Mutating a nanobody against an Intestinibaculum porci LytTR-type protein

The target was the HTH LytTR-type domain-containing protein from Intestinibaculum porci.

Target sequence: MMKIIDMNQMKEIKLEKHEIIYTESYLNTLHIYTAKAHYTIKGHLPAFCEQASLVRVHESYAINLRYLYDFDNHDVFLLNYDVRLPIGITYRTTFQDAYKHYFEE

Starting nanobody, numbered sequentially rather than by an antibody scheme: QVQLVESGGGLVQAGGSLRLSCAASGRSISTYTMAWFRQAPGKEREFVAAVRKDDIALYADSVKGRFTISRDNAKNTVFLQMNSLKPEDTAVYYCAALRGVRGAKNPSGYQYWGQGTQVTVSS

Here is the predicted structure of the unmutated complex.
């Protein structure tokens, strides 16, 4: 259970980690995407990833492996190819290690 | 080495239900994505449903809402509950196992396969 202050509703929202599909960083805000809603909070992606158990795949993106469907050398695909996000060159090893730990170990 | 054996197939009238089972041996299925594929005569093997090791299920559009995949890791078994069956569901149903999730809807990614069980839906 996480508590966030959604900038759009200007109130505290209770959010389960498993509901988060992915998060996008833009300026000093994080856009948190779930199946039911999109939330916007102030924050920084590295700290939020640690708190929310997300995996960095790009300077601007972190994903929940729960929703990972496929990937290649350039992109991850979430939700049956509905969401395509790039894999940053500097994040390839981080993502591959997280994938192996989550799915293959 | 994972051996997979399907059971529960048979003849059923349209609108009926069947429950398929896939018993695994050799290794625990707990670390695998488990899936059902089906193949009708003259057609390519097609994806039906998969359940990941973290219990996230995937379904082909043609079976959503009618079929439910589940797993029981303690019994090393995977199930496919098939409700509201239609004649177009007639096929041999195969259980399969995949390490990881990459390409879970593509049969070419699956390492282990059962020999299949026939499901025939009469009108």
């Amino acid at each position: 259970m996480m508590k966030i202050i959604d900038m759009n509703q200007m109130k505290e929202i209770k959010l389960e980690k498993h509901e988060i599909i992915y998060t996008e960083s833009y300026l000093n805000t994080l856009h948190i995407y779930t199946a039911k809603a999109h939330y916007t909070i102030k924050g920084h992606l590295p700290a939020f990833c640690e708190q929310a158990s997300l995996v960095r795949v790009h300077e601007s993106y972190a994903i929940n492996l729960r929703y990972l469907y496929d990937f290649d050398n350039h992109d991850v695909f979430l939700l049956n190819y509905d969401v395509r996000l790039p894999i940053g060159i500097t994040y390839r090893t981080t993502f591959q290690d997280a994938y192996k730990h989550y799915f293959e170990e | 080495q994972v051996q997979l054996v399907e059971s529960g197939g048979g003849l059923v009238q349209a609108g009926g239900s069947l429950r398929l089972s896939c018993a695994a041996s050799g290794r625990s299925i707990s670390t695998y994505t488990m899936a059902w594929f089906r193949q009708a005569p003259g057609k390519e093997r097609e994806f039906v449903a998969a359940v990941r090791k973290d219990d996230i299920a995937l379904y082909a559009d043609s079976v959503k809402g009618r079929f439910t995949i589940s797993r029981d890791n303690a019994k090393n078994t995977v199930f496919l509950q098939m409700n509201s069956l239609k004649p177009e569901d007639t096929a041999v149903y195969y259980c399969a196992a995949l390490r990881g999730v990459r390409g879970a809807k593509n049969p070419s990614g699956y390492q282990y396969w059962g020999q299949g069980t026939q499901v025939t839906v009469s009108s």

All structures and outcomes here were computed with a structural model, so they are plausible predictions that no experiment has checked.

1. I56H sharply reduced predicted binding relative to the starting design. The nanobody's Ile56, in CDR2, had rested against target Arg66. With the more polar histidine there, the model could not place the nanobody reliably, which left no new contacts to explain the loss. Ile56 was kept.

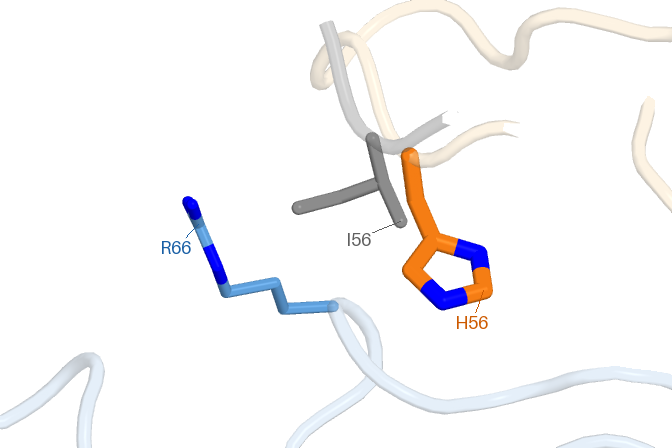
The I56H mutation beside target Arg66, with the old side chain in gray, the new one in orange and the target in blue. Only one of the repeated predictions is pictured each time, with dashes for its possible hydrogen bonds; the discussion ignores those that don't recur across predictions.

2. With G100A, computed binding went far down. Gly100, in the nanobody's CDR3, had only grazed target Tyr99 and Phe103, yet adding a methyl group left the complex without a dependable structure. Glycine fits tight spaces and adopts backbone angles that other residues find costly, and either property may have mattered. Gly100 stayed.

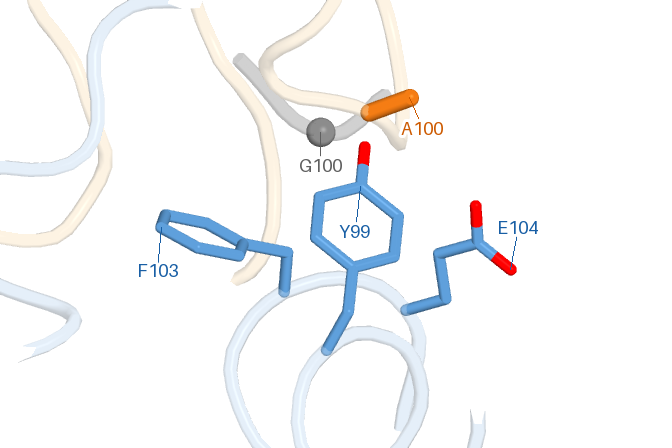
The G100A site with target Tyr99, Phe103 and Glu104.

3. The I56F mutant was much less likely to bind, by the model, and was dropped. Phenylalanine preserved the hydrophobic character of the isoleucine next to target Arg66, but no trustworthy binding arrangement emerged. Since histidine had fared similarly, the shape of an aromatic ring seemed a likelier problem than polarity alone.

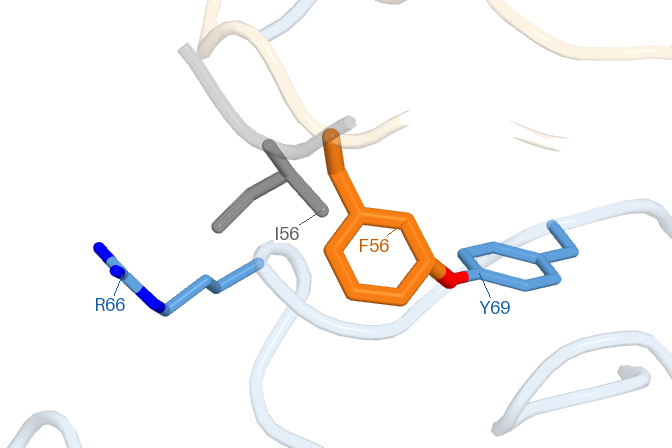
I56F shown with target Arg66 and Tyr69.

4. R52N improved predicted binding. In CDR2, Arg52 had hydrogen-bonded to the backbone of target Leu65, Arg66 and Leu68 and lain against Arg66 and Phe103. The shorter, neutral asparagine retained only the bond to the Arg66 backbone, and the nanobody shifted. Its Asp54 gained packing and a backbone hydrogen bond with target Arg66, its Ile56 moved from target Arg66 to Tyr67, and its Lys53 lost its bonds to the backbone of target Tyr102 and Glu105. Removing a long, positive side chain from beside a target arginine may have let the loop settle more comfortably. This mutant became the best design so far.

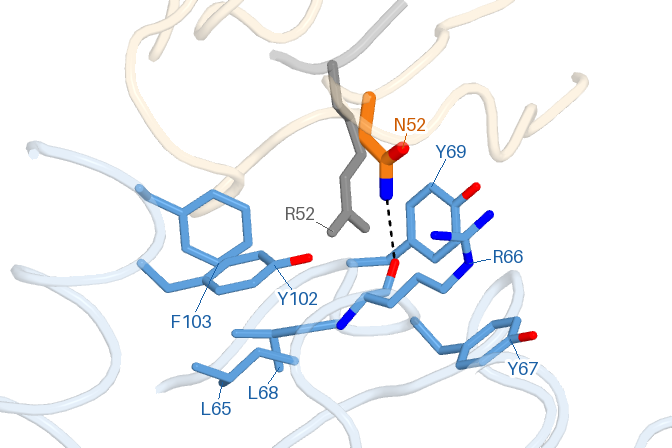
R52N with the target stretch from Leu65 to Tyr69, along with Tyr102 and Phe103.

5. Predicted binding was essentially unchanged when R102K was added to that design. Arg102, in CDR3, had leaned on target Phe71 and hydrogen-bonded to its backbone. Lysine lost that bond but still touched Phe71, and its own backbone bonded to target Tyr99. Another long, flexible, positive side chain could apparently stand in for arginine, but with no clear gain, Arg102 remained.

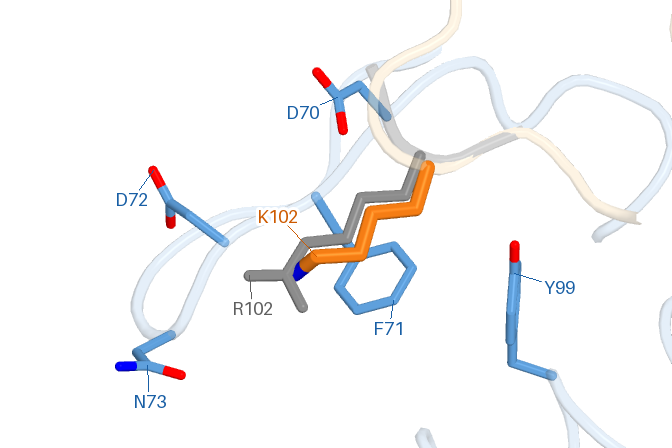
R102K near target Asp70, Phe71, Asp72 and Tyr99.

6. R99I left computed binding about level and was not carried forward. The nanobody's Arg99, in CDR3, had both touched target Glu104 and hydrogen-bonded to its backbone. Isoleucine preserved only the packing, which suggested that neither the hydrogen bond nor the positive charge contributed much here.

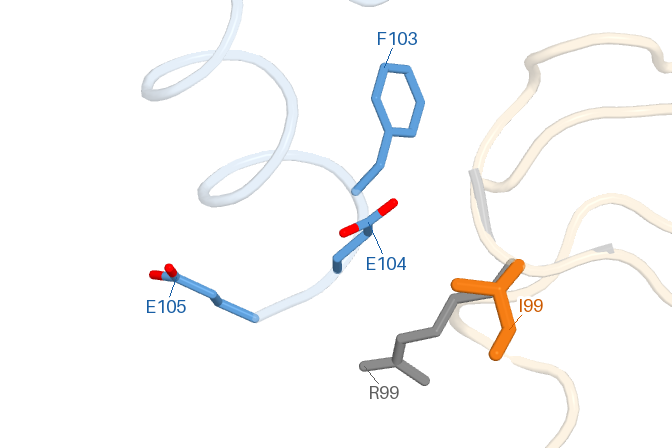
The R99I site alongside target Phe103, Glu104 and Glu105.

7. R102W made the nanobody far less likely to bind, by the model. Arginine had packed and hydrogen-bonded at target Phe71, whereas the tryptophan mutant could not be positioned with any certainty. A broad, rigid ring system was presumably a poor substitute for a slender, charged chain, and the mutation was discarded.

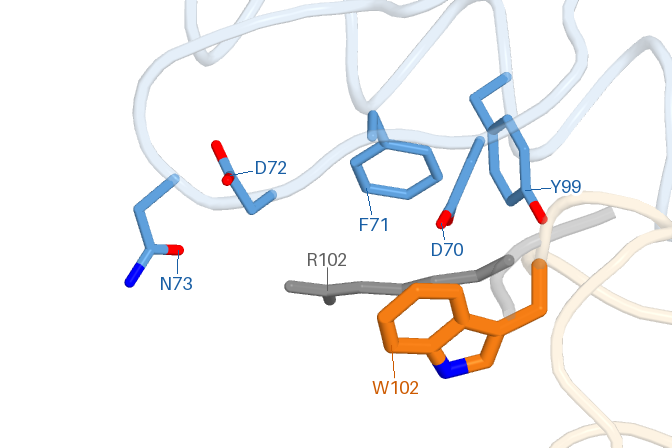
R102W with target residues Asp70 to Asn73 and Tyr99.

8. After G103Y, predicted binding stayed much the same. The backbone of this CDR3 residue hydrogen-bonded to target Asp70 both before and after, and the new ring found no partner of its own. Elsewhere, target Tyr69 gained a hydrogen bond with the backbone of nanobody Asn52 and a contact with nanobody Ala104. These additions brought no clear benefit, so Gly103 was retained.

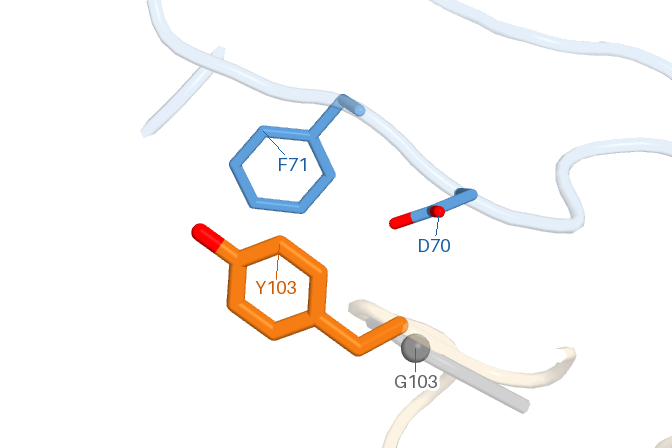
G103Y next to target Asp70 and Phe71.

9. Computed binding went up with V101S. Val101, in CDR3, had nestled against target Leu68, Tyr69 and Phe103, with its backbone hydrogen-bonded to target Tyr99. Serine kept the Phe103 and Tyr99 interactions and exchanged the remaining packing for a hydrogen bond to the Leu68 backbone. Nanobody Gly103 and Ala104 also gained backbone-to-backbone bonds with target Tyr69. The small hydroxyl side chain probably satisfied an exposed backbone group while letting CDR3 lie closer to the target strand. V101S joined R52N in the best design so far.

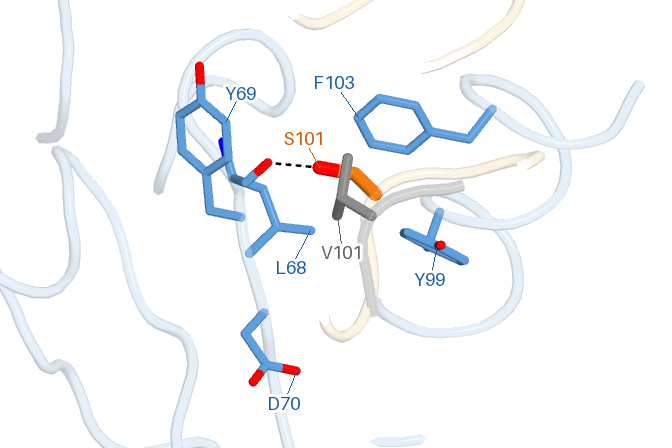
V101S among target Leu68, Tyr69, Asp70, Tyr99 and Phe103.

10. G100V greatly reduced predicted binding compared with the new double mutant. Where glycine had lightly brushed target Tyr99 and Phe103, valine pressed against target Glu104, and nanobody Ala104 lost its backbone pairing with target Tyr69. Together with the alanine result, this suggested that even a small side chain at position 100 disturbed the shape of CDR3. The glycine was kept.

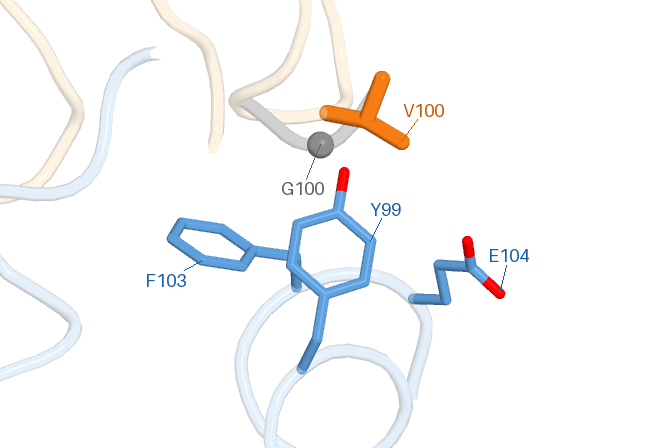
G100V shown with target Tyr99, Phe103 and Glu104.

11. By the model, the A104Y mutant was less likely to bind. Ala104, in CDR3, had touched target Tyr69 and paired with its backbone, and tyrosine kept the contact without the pairing. CDR2 was affected too: Asn52 stopped packing against target Tyr69, and the backbones of Ile56 and Tyr59 lost their hydrogen bonds to target Tyr69 and Asn80, respectively. The larger ring may have crowded the spot where both loops met Tyr69. Ala104 stayed.

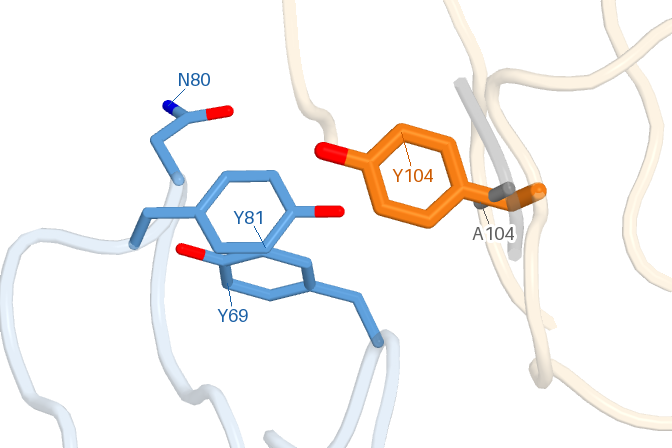
A104Y beside target Tyr69, Asn80 and Tyr81.

12. R99K made little difference to computed binding and was not adopted. Lysine lay against target Glu104 without the hydrogen bond that arginine had made to its backbone. As with isoleucine earlier, that bond appeared dispensable.

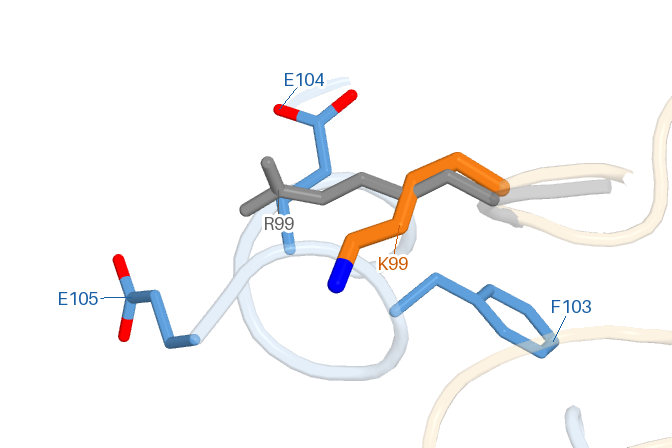
R99K with target Phe103, Glu104 and Glu105.

13. G103W sent computed binding steeply down. The nanobody's Gly103 had used its backbone to hydrogen-bond with target Tyr69 and Asp70, and the model found no convincing placement for the mutant. Tyrosine had been tolerated here, so glycine was not an absolute requirement. Tryptophan may simply have been too large, or the loop may have had less room after V101S, and these mutants could not separate the possibilities. The mutation was dropped.

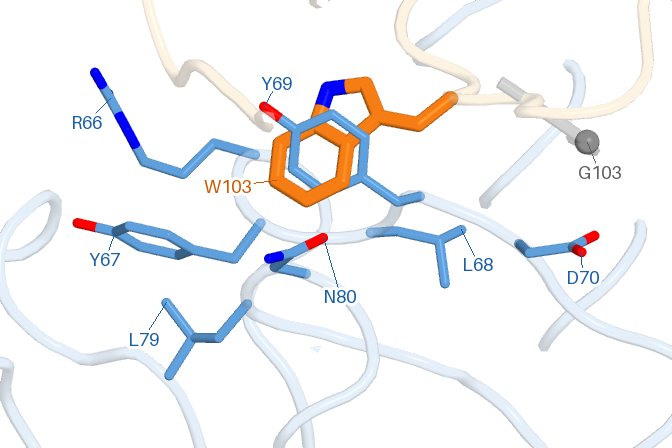
G103W laid onto the earlier design's pose, with target Arg66 to Asp70, Leu79 and Asn80.

14. Predicted binding was much reduced by R102Y. Tyrosine kept the arginine's contact with target Phe71 and its backbone bond to target Tyr99, and added packing against Tyr99, but it lost the hydrogen bond to the Phe71 backbone. Nanobody Gly103 and Ala104 also lost their backbone pairing with target Tyr69, and nanobody Lys105 its bond to target Asn80. A new contact between nanobody Leu58 and target Tyr81 did not compensate. Accommodating the ring seemed to pull CDR3 out of line with the strand, and Arg102 was retained.

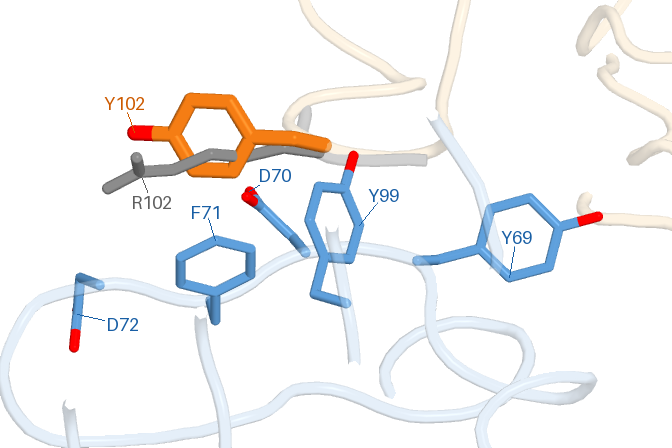
R102Y with target residues Tyr69 to Asp72 and Tyr99.

15. With R102L, the nanobody was far less likely to bind, by the model. Leucine sat against target Asp70 and Phe71 and kept the backbone bond to target Tyr99. The arginine's bond to the Phe71 backbone disappeared, as did the pairing of nanobody Ala104 with target Tyr69. Lysine had lost the same Phe71 bond harmlessly, albeit before V101S, so the likelier requirement was a flexible, positive side chain near the acidic Asp70. Arg102 again stayed.

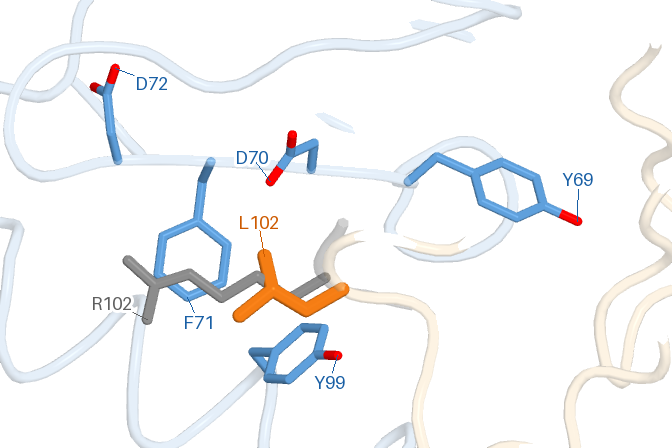
R102L near target Tyr69, Asp70, Phe71, Asp72 and Tyr99.

16. L58I raised computed binding. Leu58, in CDR2, had contacted target Tyr69 and Asn80, and isoleucine held both while also reaching target Leu79. In CDR3, Ser101 gained a backbone-to-backbone hydrogen bond with target Asp70. Leucine and isoleucine are the same size and similarly hydrophobic, so the benefit probably came from a branching pattern that fitted this surface better. L58I was added to the best design so far.

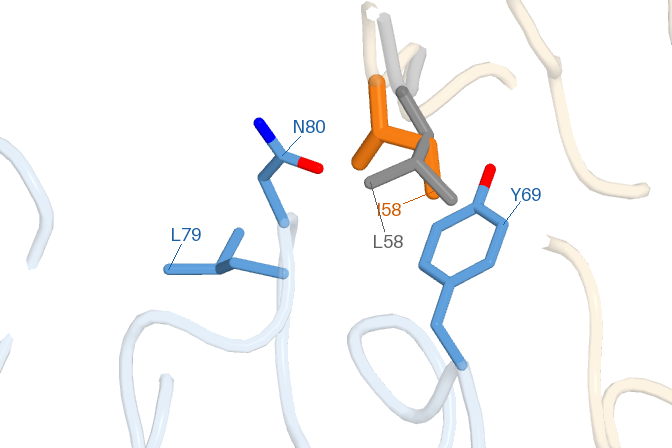
L58I alongside target Tyr69, Leu79 and Asn80.

17. Y59P left predicted binding practically unchanged. This CDR2 residue hydrogen-bonded to target Asn80 through its backbone, and proline preserved the bond. Since proline has no amide hydrogen to donate, the carbonyl was presumably responsible, with the tyrosine ring adding little at the interface. Tyr59 was kept.

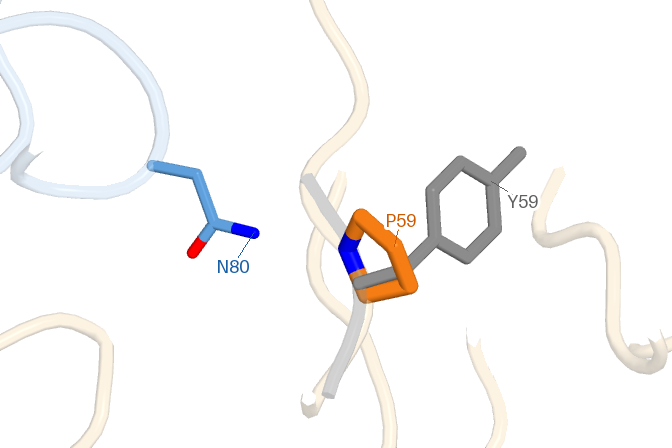
The Y59P site with target Asn80.

The best design overall carried R52N, L58I and V101S. Its predicted binding was greatly improved over the starting nanobody, and the model was confident in its interface.

Final sequence: QVQLVESGGGLVQAGGSLRLSCAASGRSISTYTMAWFRQAPGKEREFVAAVNKDDIAIYADSVKGRFTISRDNAKNTVFLQMNSLKPEDTAVYYCAALRGSRGAKNPSGYQYWGQGTQVTVSS

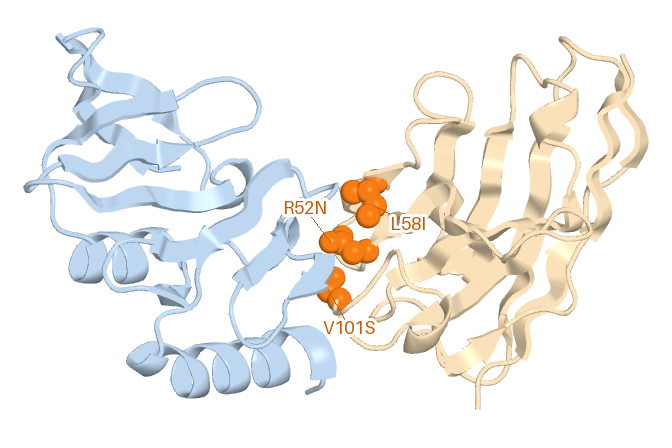
The whole final complex, with the target in pale blue, the nanobody in pale orange and the side chains changed by R52N, L58I and V101S as orange spheres.

For this target, the predictions favored a binder that laid its CDR3 backbone along the strand from Tyr69 to Phe71, with CDR2 also meeting Tyr69 and covering the nearby Arg66, Leu79 and Asn80. In CDR2, they preferred a short, neutral asparagine to arginine at 52, and isoleucine at both 56 and 58. The nanobody's Asp54 formed a salt bridge with target Arg66 and its Lys53 rested on target Tyr102 and Phe103, although neither was varied. In CDR3, the predictions favored glycine at 100, a small hydrogen-bonding serine at 101, a long, positive side chain at 102 and a small residue at 104. Binder positions 59 and 99 tolerated the replacements tried.

The changes to avoid, by the model, were aromatic rings at binder position 56, added side chains at 100, aromatic or aliphatic replacements at 102, tryptophan at 103 and tyrosine at 104. Added bulk never improved predicted binding, and the gains came from side chains of smaller or equal size, each accompanied by new backbone hydrogen bonding to the target.